# Nanobody variants against a Crinkler effector domain protein

The target is a Crinkler effector protein N-terminal domain-containing protein from Rhizophagus irregularis.

Target sequence: MQITLKCFVLGENLSNSFKVKIDTGDTVLDLKKLIFEKKKNDITSKYPSELKLWKVDIGKDDEEKRKILRNQSRYTSELEGTELSPDESISKSWHSTGNRQPKENSIHVIVRGKLD

Starting nanobody, numbered sequentially along the chain: QVQLQESGGGLVMTGGSLRLSCAVSGRTSSVSGMAWFRQAPGKEREFVSGMDVFLGRTYSADSVKDRFTISRDKTKNTVYLQMNSLKPEDTAVYYCAATTELSSIPSTRPEEYDYWGQGTQVTVSS

Here is the predicted structure of the unmutated complex.
């Protein structure tokens, strides 16, 4: 089953968030590949595997977390995310139905490229 | 702005093979998906085969999945449709289509494709 995840790259403007359609049977590495191809001209990473991803749920009205995203280029625990392992299936984190669906109007994935 | 140009169509006998080509030009780095559609006279345009160009995943309609194969040559910015064991019901105009929408699975819906070629005729005779 396909789901839509809203992704945000740390250090970018929030308006540069983007959506990815992915199958829940796909892996986190597959998600990294799609993100990498979208963002490879905007980030310093040379390979998809260098990306770090966190599952988050940052609603449109969550001003505390959105302030963090606007002001910081590094991941912090105040975002309350869980780092995604490349070998995991997407279905470990999200489902297409029920209470584990990606919430509408939220940021679901935080992306960090390789640090220099 | 992406431009697509199909080639390779023609007349072929039942049981024969053809390979269609779709040359992609313009802003090719923004293309995330490619597909082939076909339209027979008096019928609606139907999905044949598609691929996600980033992951390399492919999907083909059930009616052709054992006979048609989509592939891509990254160095030439060209997508192919290898059509084997052709039947008269495969007679149609074949269209190449492209999308910039990021998805892990090719869409079968024509409205999800932003760019289209002008088509190439395939005629399969008895």
């Amino acid at each position: 089953m396909q789901i839509t995840l809203k992704c945000f790259v740390l250090g970018e403007n929030l308006s540069n968030s983007f959506k990815v359609k992915i199958d829940t049977g796909d892996t986190v590495l597959d998600l990294k590949k799609l993100i990498f191809e979208k963002k490879k001209n905007d980030i310093t990473s040379k390979y998809p595997s260098e990306l770090k991803l966190w599952k988050v749920d940052i609603g449109k009205d969550d001003e505390e977390k959105r302030k963090i995203l606007r002001n910081q280029s590094r991941y912090t625990s105040e975002l309350e995310g869980t780092e995604l392992s490349p070998d995991e299936s997407i279905s470990k984190s999200w489902h297409s139905t029920g209470n584990r669906q990606p919430k509408e109007n939220s940021i679901h994935v935080i992306v960090r490229g390789k640090l220099d | 702005q992406v431009q697509l140009q199909e080639s390779g169509g023609g007349l072929v006998m039942t049981g024969g093979s053809l390979r269609l080509s779709c040359a992609v030009s313009g802003r090719t780095s923004s293309v995330s998906g490619m597909a082939w559609f076909r339209q027979a006279p008096g019928k609606e345009r139907e999905f044949v085969s598609g691929m996600d160009v980033f992951l390399g995943r492919t999907y083909s309609a059930d009616s052709v999945k054992d006979r048609f194969t989509i592939s891509r040559d990254k160095t030439k910015n060209t997508v192919y449709l290898q059509m084997n064991s052709l039947k008269p019901e495969d007679t149609a105009v074949y269209y190449c289509a492209a999308t910039t929408e990021l998805s892990s699975i090719p869409s079968t819906r024509p409205e999800e494709y932003d760019y289209w070629g002008q088509g190439t005729q395939v005629t399969v005779s008895s």

All structures and binding effects described here are computed rather than measured.

## S103D

S103D, in the binder's CDR3, is predicted to be harmful. Neither this variant nor the starting design settles into a reliable position on the target, so no contact explains the cost of the added negative charge. The starting sequence remains the working design.

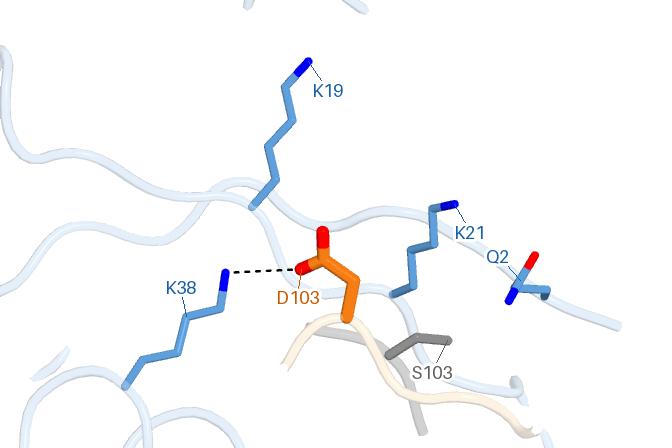
Binder mutation S103D near target Q2, K19, K21 and K38, with the old side chain in gray, the new one in orange and target residues in blue. Only one of the repeated predictions is pictured each time, with dashes for its possible hydrogen bonds; the description keeps to bonds found in a majority of the models.

## L102V

With L102V in CDR3, predicted affinity rises sharply. A defined binding mode emerges, in which binder V102 nestles against target V20, L34 and K38 and forms a backbone-to-backbone hydrogen bond with target K21. Valine is shorter than leucine and favors an extended backbone, so it plausibly fits between the target's strand and helix while positioning the loop to pair with the strand. This variant becomes the working design.

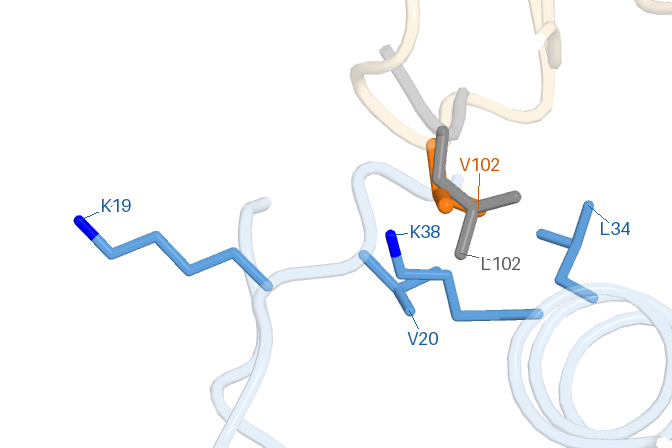
Binder mutation L102V with target K19, V20, L34 and K38.

## R57N

R57N, in CDR2, is predicted to be very harmful. Binder R57 forms salt bridges with target D26 and D30, whereas the asparagine variant cannot be placed reliably. A short, neutral amide probably lacks the reach and charge that this acidic patch calls for. R57 stays.

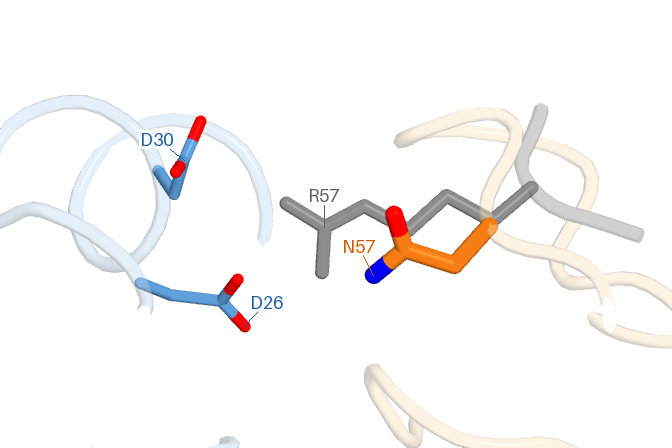
Binder mutation R57N with target D26 and D30.

## F54E/L55V

Predicted affinity falls steeply with the CDR2 pair F54E/L55V. In the working design, binder F54 lies against target L34, E37 and K38, and binder L55 against target K33 and L34. The variant's binding mode is uncertain. Glutamate may be repelled by target E37, and valine may cover less of the helix, but their effects cannot be separated. Neither is kept.

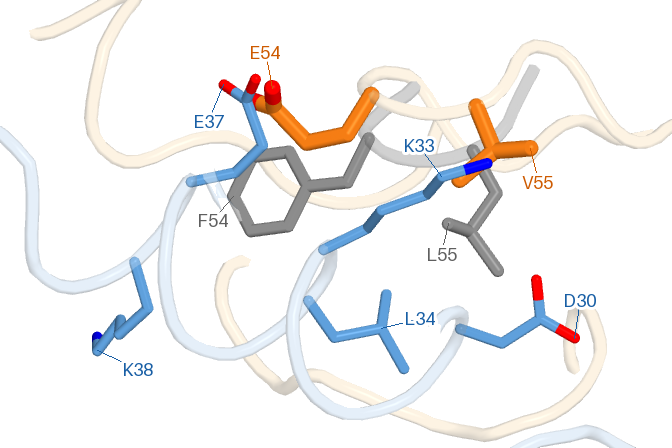
Binder mutations F54E/L55V, laid onto the earlier design's pose, with target D30, K33, L34, E37 and K38.

## S104G

The CDR3 mutation S104G is predicted to be highly harmful. Binder S104 pairs its backbone with that of target K21, rests against I22, and hydrogen-bonds to D26 and the backbone of D23. With glycine, the complex is no longer well defined. Removing the hydroxyl and loosening the loop likely undoes this network, and serine is retained.

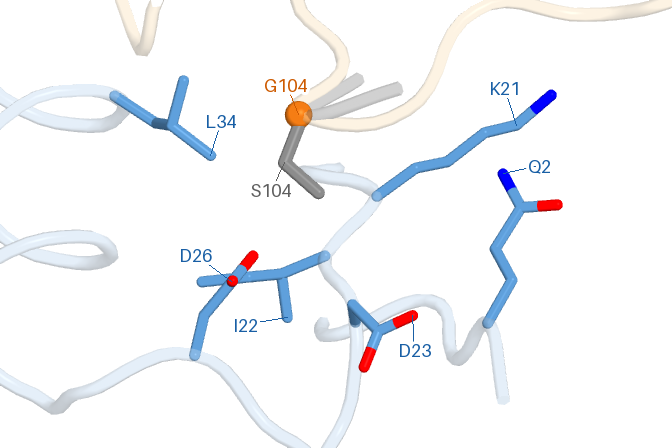
Binder mutation S104G with target K21, I22, D23 and D26 among the surrounding residues.

## T100W

T100W, also in CDR3, makes predicted affinity fall substantially. Binder T100 only grazes target K38, and the variant has no dependable placement. So light a contact does not explain the loss, although the bulky indole might distort the loop leading into V102. The working design is unchanged.

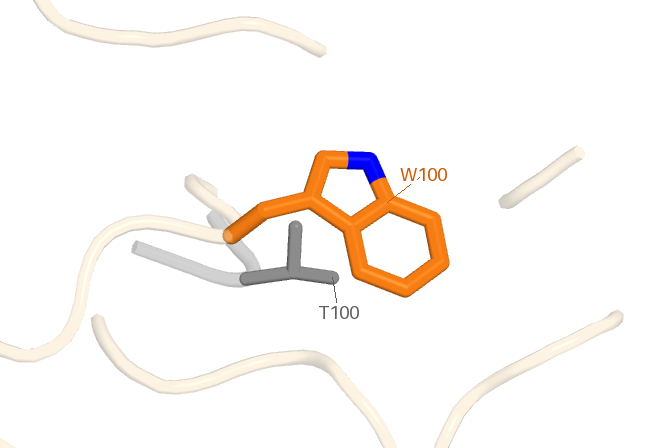
Binder mutation T100W, with no target residue close enough to be drawn.

## F54G

F54G, in CDR2, is predicted to be helpful. The phenyl ring's contacts with target L34, E37 and K38 give way to glycine's faint ones with K33, L34 and E37. Elsewhere, binder V53 now meets target E37, L55 extends to D30, and T100 gains a backbone hydrogen bond to K38, while binder I105 eases away from target D23. Removing the ring appears to let neighboring residues settle against the helix. G54 joins the working design.

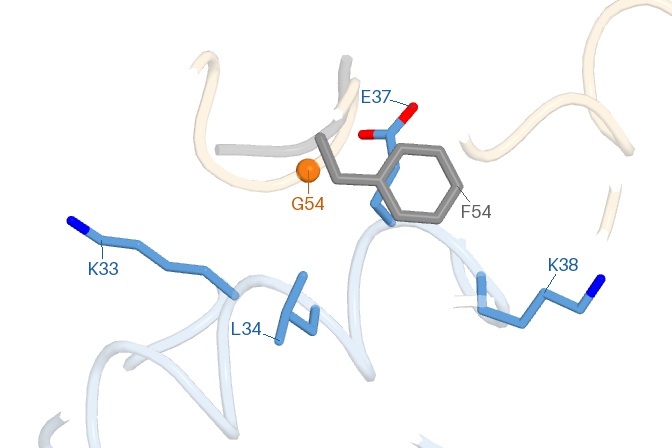
Binder mutation F54G with target K33, L34, E37 and K38.

## S103D in the G54/V102 background

Introduced into the current working design, S103D is predicted to be very harmful. Like serine, aspartate at this CDR3 position hydrogen-bonds to target Q2 and lies against K21. These unchanged contacts do not account for the result, and the nearby lysine is evidently not enough to make an acid favorable. The mutation is discarded.

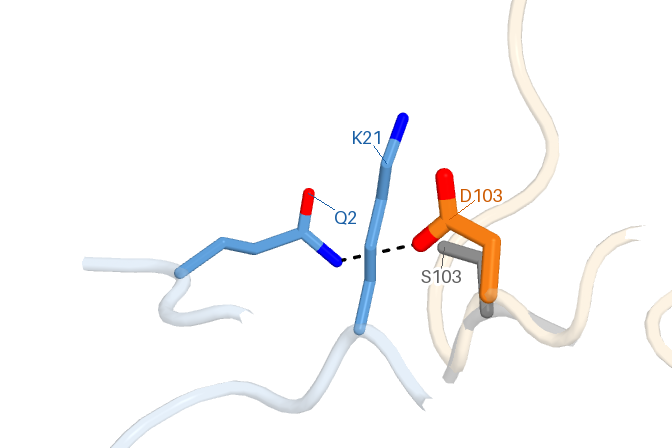
Binder mutation S103D with target Q2 and K21.

## M34V/G54N

For M34V/G54N, predicted affinity falls markedly. Binder M34, in CDR1, has no consistent contact with the target, and binder G54 skims target K33, L34 and E37. The variant lacks a clear binding mode. Valine could alter the support beneath the loops, or asparagine could disturb the fit of CDR2, but neither is tested alone. Both are dropped.

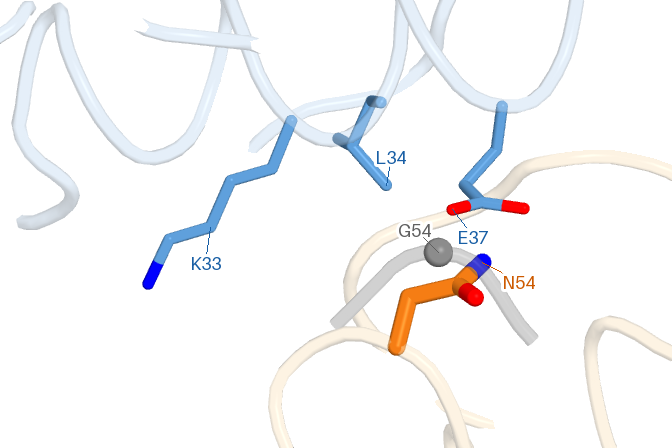
Binder mutation G54N, from the M34V/G54N variant, with target K33, L34 and E37.

## L55M/S104R

Combining L55M in CDR2 with S104R in CDR3 is predicted to be severely harmful. Binder L55 normally covers target D30, K33 and L34, while S104 engages the target from K21 to D23 and at D26. No trustworthy arrangement remains. Arginine may be too large for the serine's site despite the nearby acids, though methionine could also contribute. The pair is not adopted.

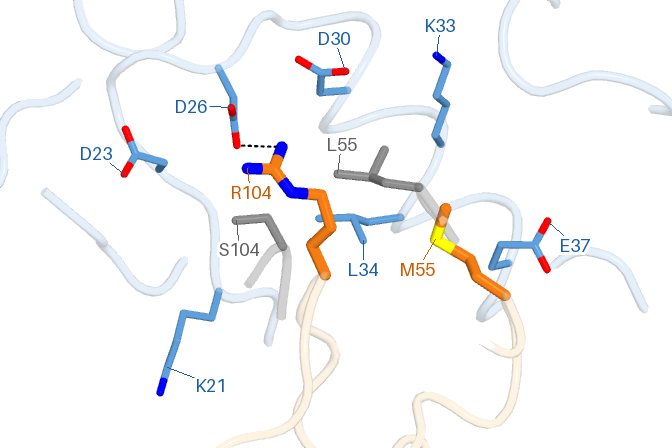
Binder mutations L55M/S104R with target K21, D23, D26, D30, K33, L34 and E37.

## G54Y/V102Y

Predicted affinity falls greatly with G54Y/V102Y. The tyrosines replace binder G54, which brushes the target helix, and binder V102, which sits among target V20, L34 and K38. The variant's position becomes uncertain. Crowding at 102 would fit the earlier preference for valine over leucine, but either ring could be responsible. G54 and V102 remain.

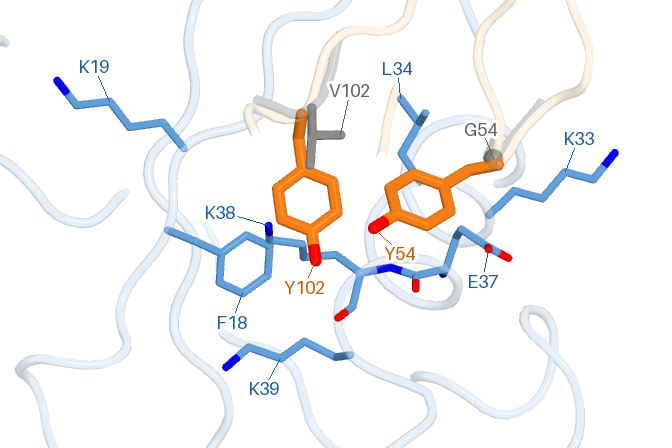
Binder mutations G54Y/V102Y, laid onto the earlier design's pose, with target F18, K19, K33, L34, E37, K38 and K39.

## L55F

On its own, L55F in CDR2 is predicted to be strongly harmful. Leucine fits against target D30, K33 and L34, whereas phenylalanine leaves the binding mode unresolved. This stretch of helix seems to require a particular shape as well as hydrophobicity. Leucine is kept.

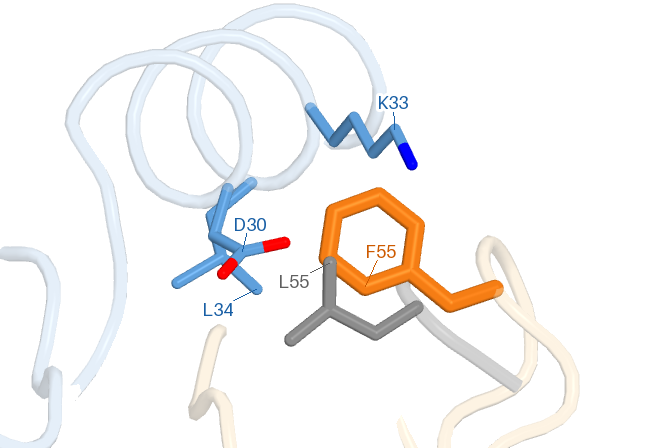
Binder mutation L55F with target D30, K33 and L34.

## R57Q

R57Q causes a large fall in predicted affinity. Neutral glutamine cannot reproduce this CDR2 arginine's salt bridges to target D26 and D30, and the variant has no reliable placement. Glutamine is longer than asparagine yet also fares badly, which points to the importance of positive charge. The working design keeps R57.

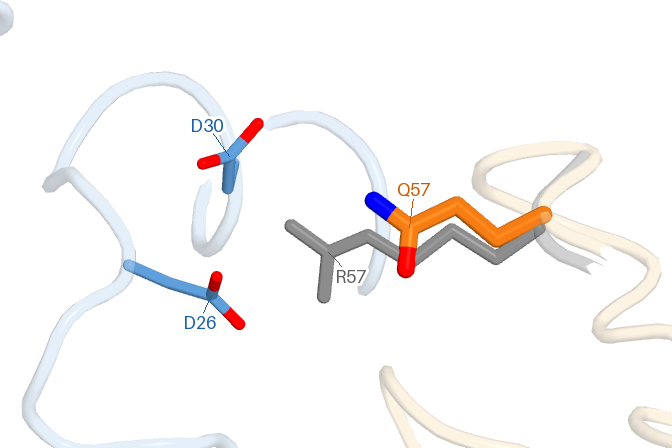
Binder mutation R57Q with target D26 and D30.

## S103R/I105N

The CDR3 pair S103R/I105N is predicted to be helpful. Binder R103 preserves the hydrogen bond to target Q2 and the contact with K21, despite bringing like charges together. Binder I105 grazed target Q2 and D23, whereas N105 grazes only D23, and binder E101 now lies against target K21. That added contact may contribute, as may a polar residue at the interface edge, but neither mutation can be credited individually. Both enter the working design.

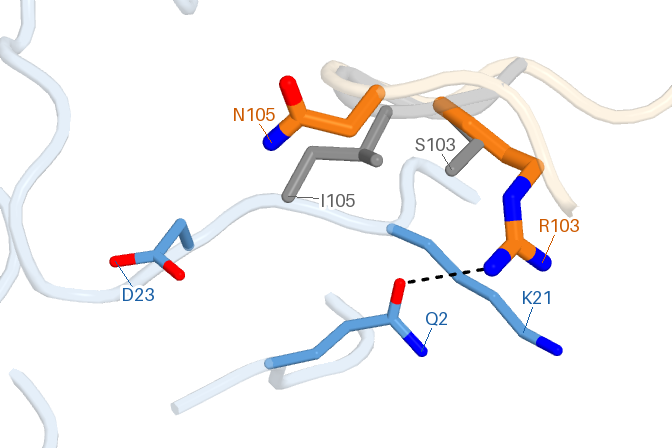
Binder mutations S103R/I105N with target Q2, K21 and D23.

## G54R

G54R is predicted to be very harmful. This CDR2 glycine lies lightly against target L34 and E37, and arginine leaves the complex poorly defined despite the possibility of pairing with E37. The result is consistent with the loop fitting the helix best without a side chain here. G54 is retained.

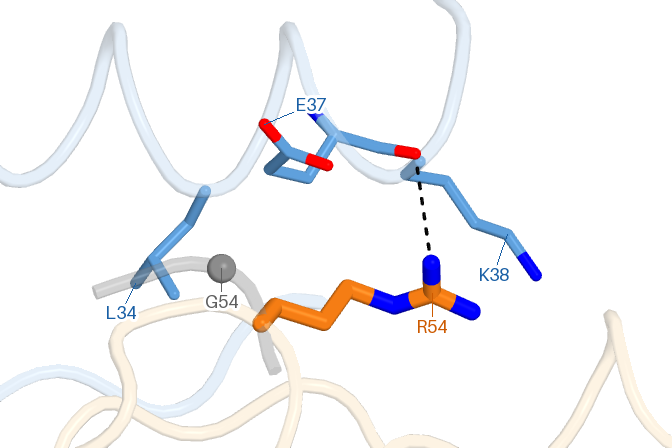
Binder mutation G54R with target L34, E37 and K38.

## S32L/D52I

With S32L in CDR1 and D52I in CDR2, predicted affinity rises strongly. Binder S32 only just reached target K38, whereas L32 presses against both E37 and K38, probably using the nonpolar parts of their side chains. Binder I52, like D52, makes only marginal contact with target L34, but it removes a charge beside that hydrophobic residue. The backbone hydrogen bond from binder T100 to target K38 is lost. Either mutation could drive the gain, and both are carried forward.

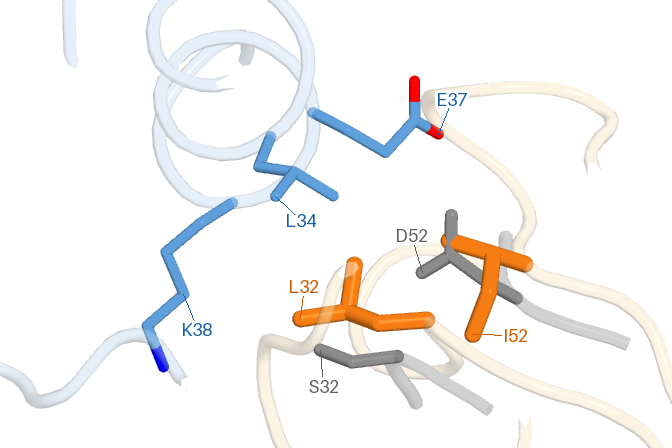
Binder mutations S32L/D52I with target L34, E37 and K38.

## Resulting design

The best design overall carries S32L/D52I/F54G/S103R/I105N together with L102V. Its predicted affinity is far above that of the starting nanobody, and its interface is modelled with confidence.

Final sequence: QVQLQESGGGLVMTGGSLRLSCAVSGRTSSVLGMAWFRQAPGKEREFVSGMIVGLGRTYSADSVKDRFTISRDKTKNTVYLQMNSLKPEDTAVYYCAATTEVRSNPSTRPEEYDYWGQGTQVTVSS

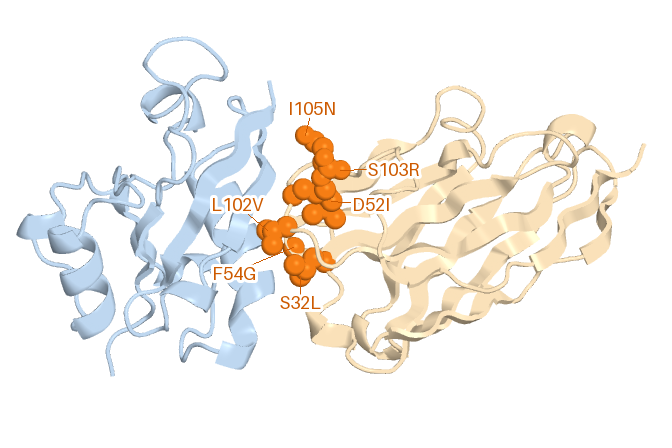
The whole final complex, with the target in pale blue, the binder in pale orange and side chains that differ from the start as orange spheres.

## What the predictions favor

Along the target strand, the predictions favor a CDR3 that pairs its backbone with K21. Binder position 102 suits a compact, branched hydrophobic residue, valine, against target V20, L34 and K38. Position 104 suits serine, small and able to hydrogen-bond near target D23 and D26. Binder R103, favored together with N105, reaches target Q2, and binder E101 forms a salt bridge with target K21 in the final model.

At the acidic patch formed by target D26 and D30, the preference is for positive charge, supplied by arginine at binder position 57. Along the helix from D30 to K38, the models favor aliphatic side chains: binder L55, V53 and L32, the last introduced together with I52. Glycine at 54 appears to leave them room. Binder S29 also hydrogen-bonds to target N41, while framework K74 sits near the like-charged target K40, although neither position was varied.

The predictions argue against neutral amides at binder position 57, aspartate at 103, glycine at 104, large side chains at 54, and aromatic bulk at 55 or 100. Tyrosine at 102 and arginine at 104 also look unfavorable, though each was examined only alongside another mutation.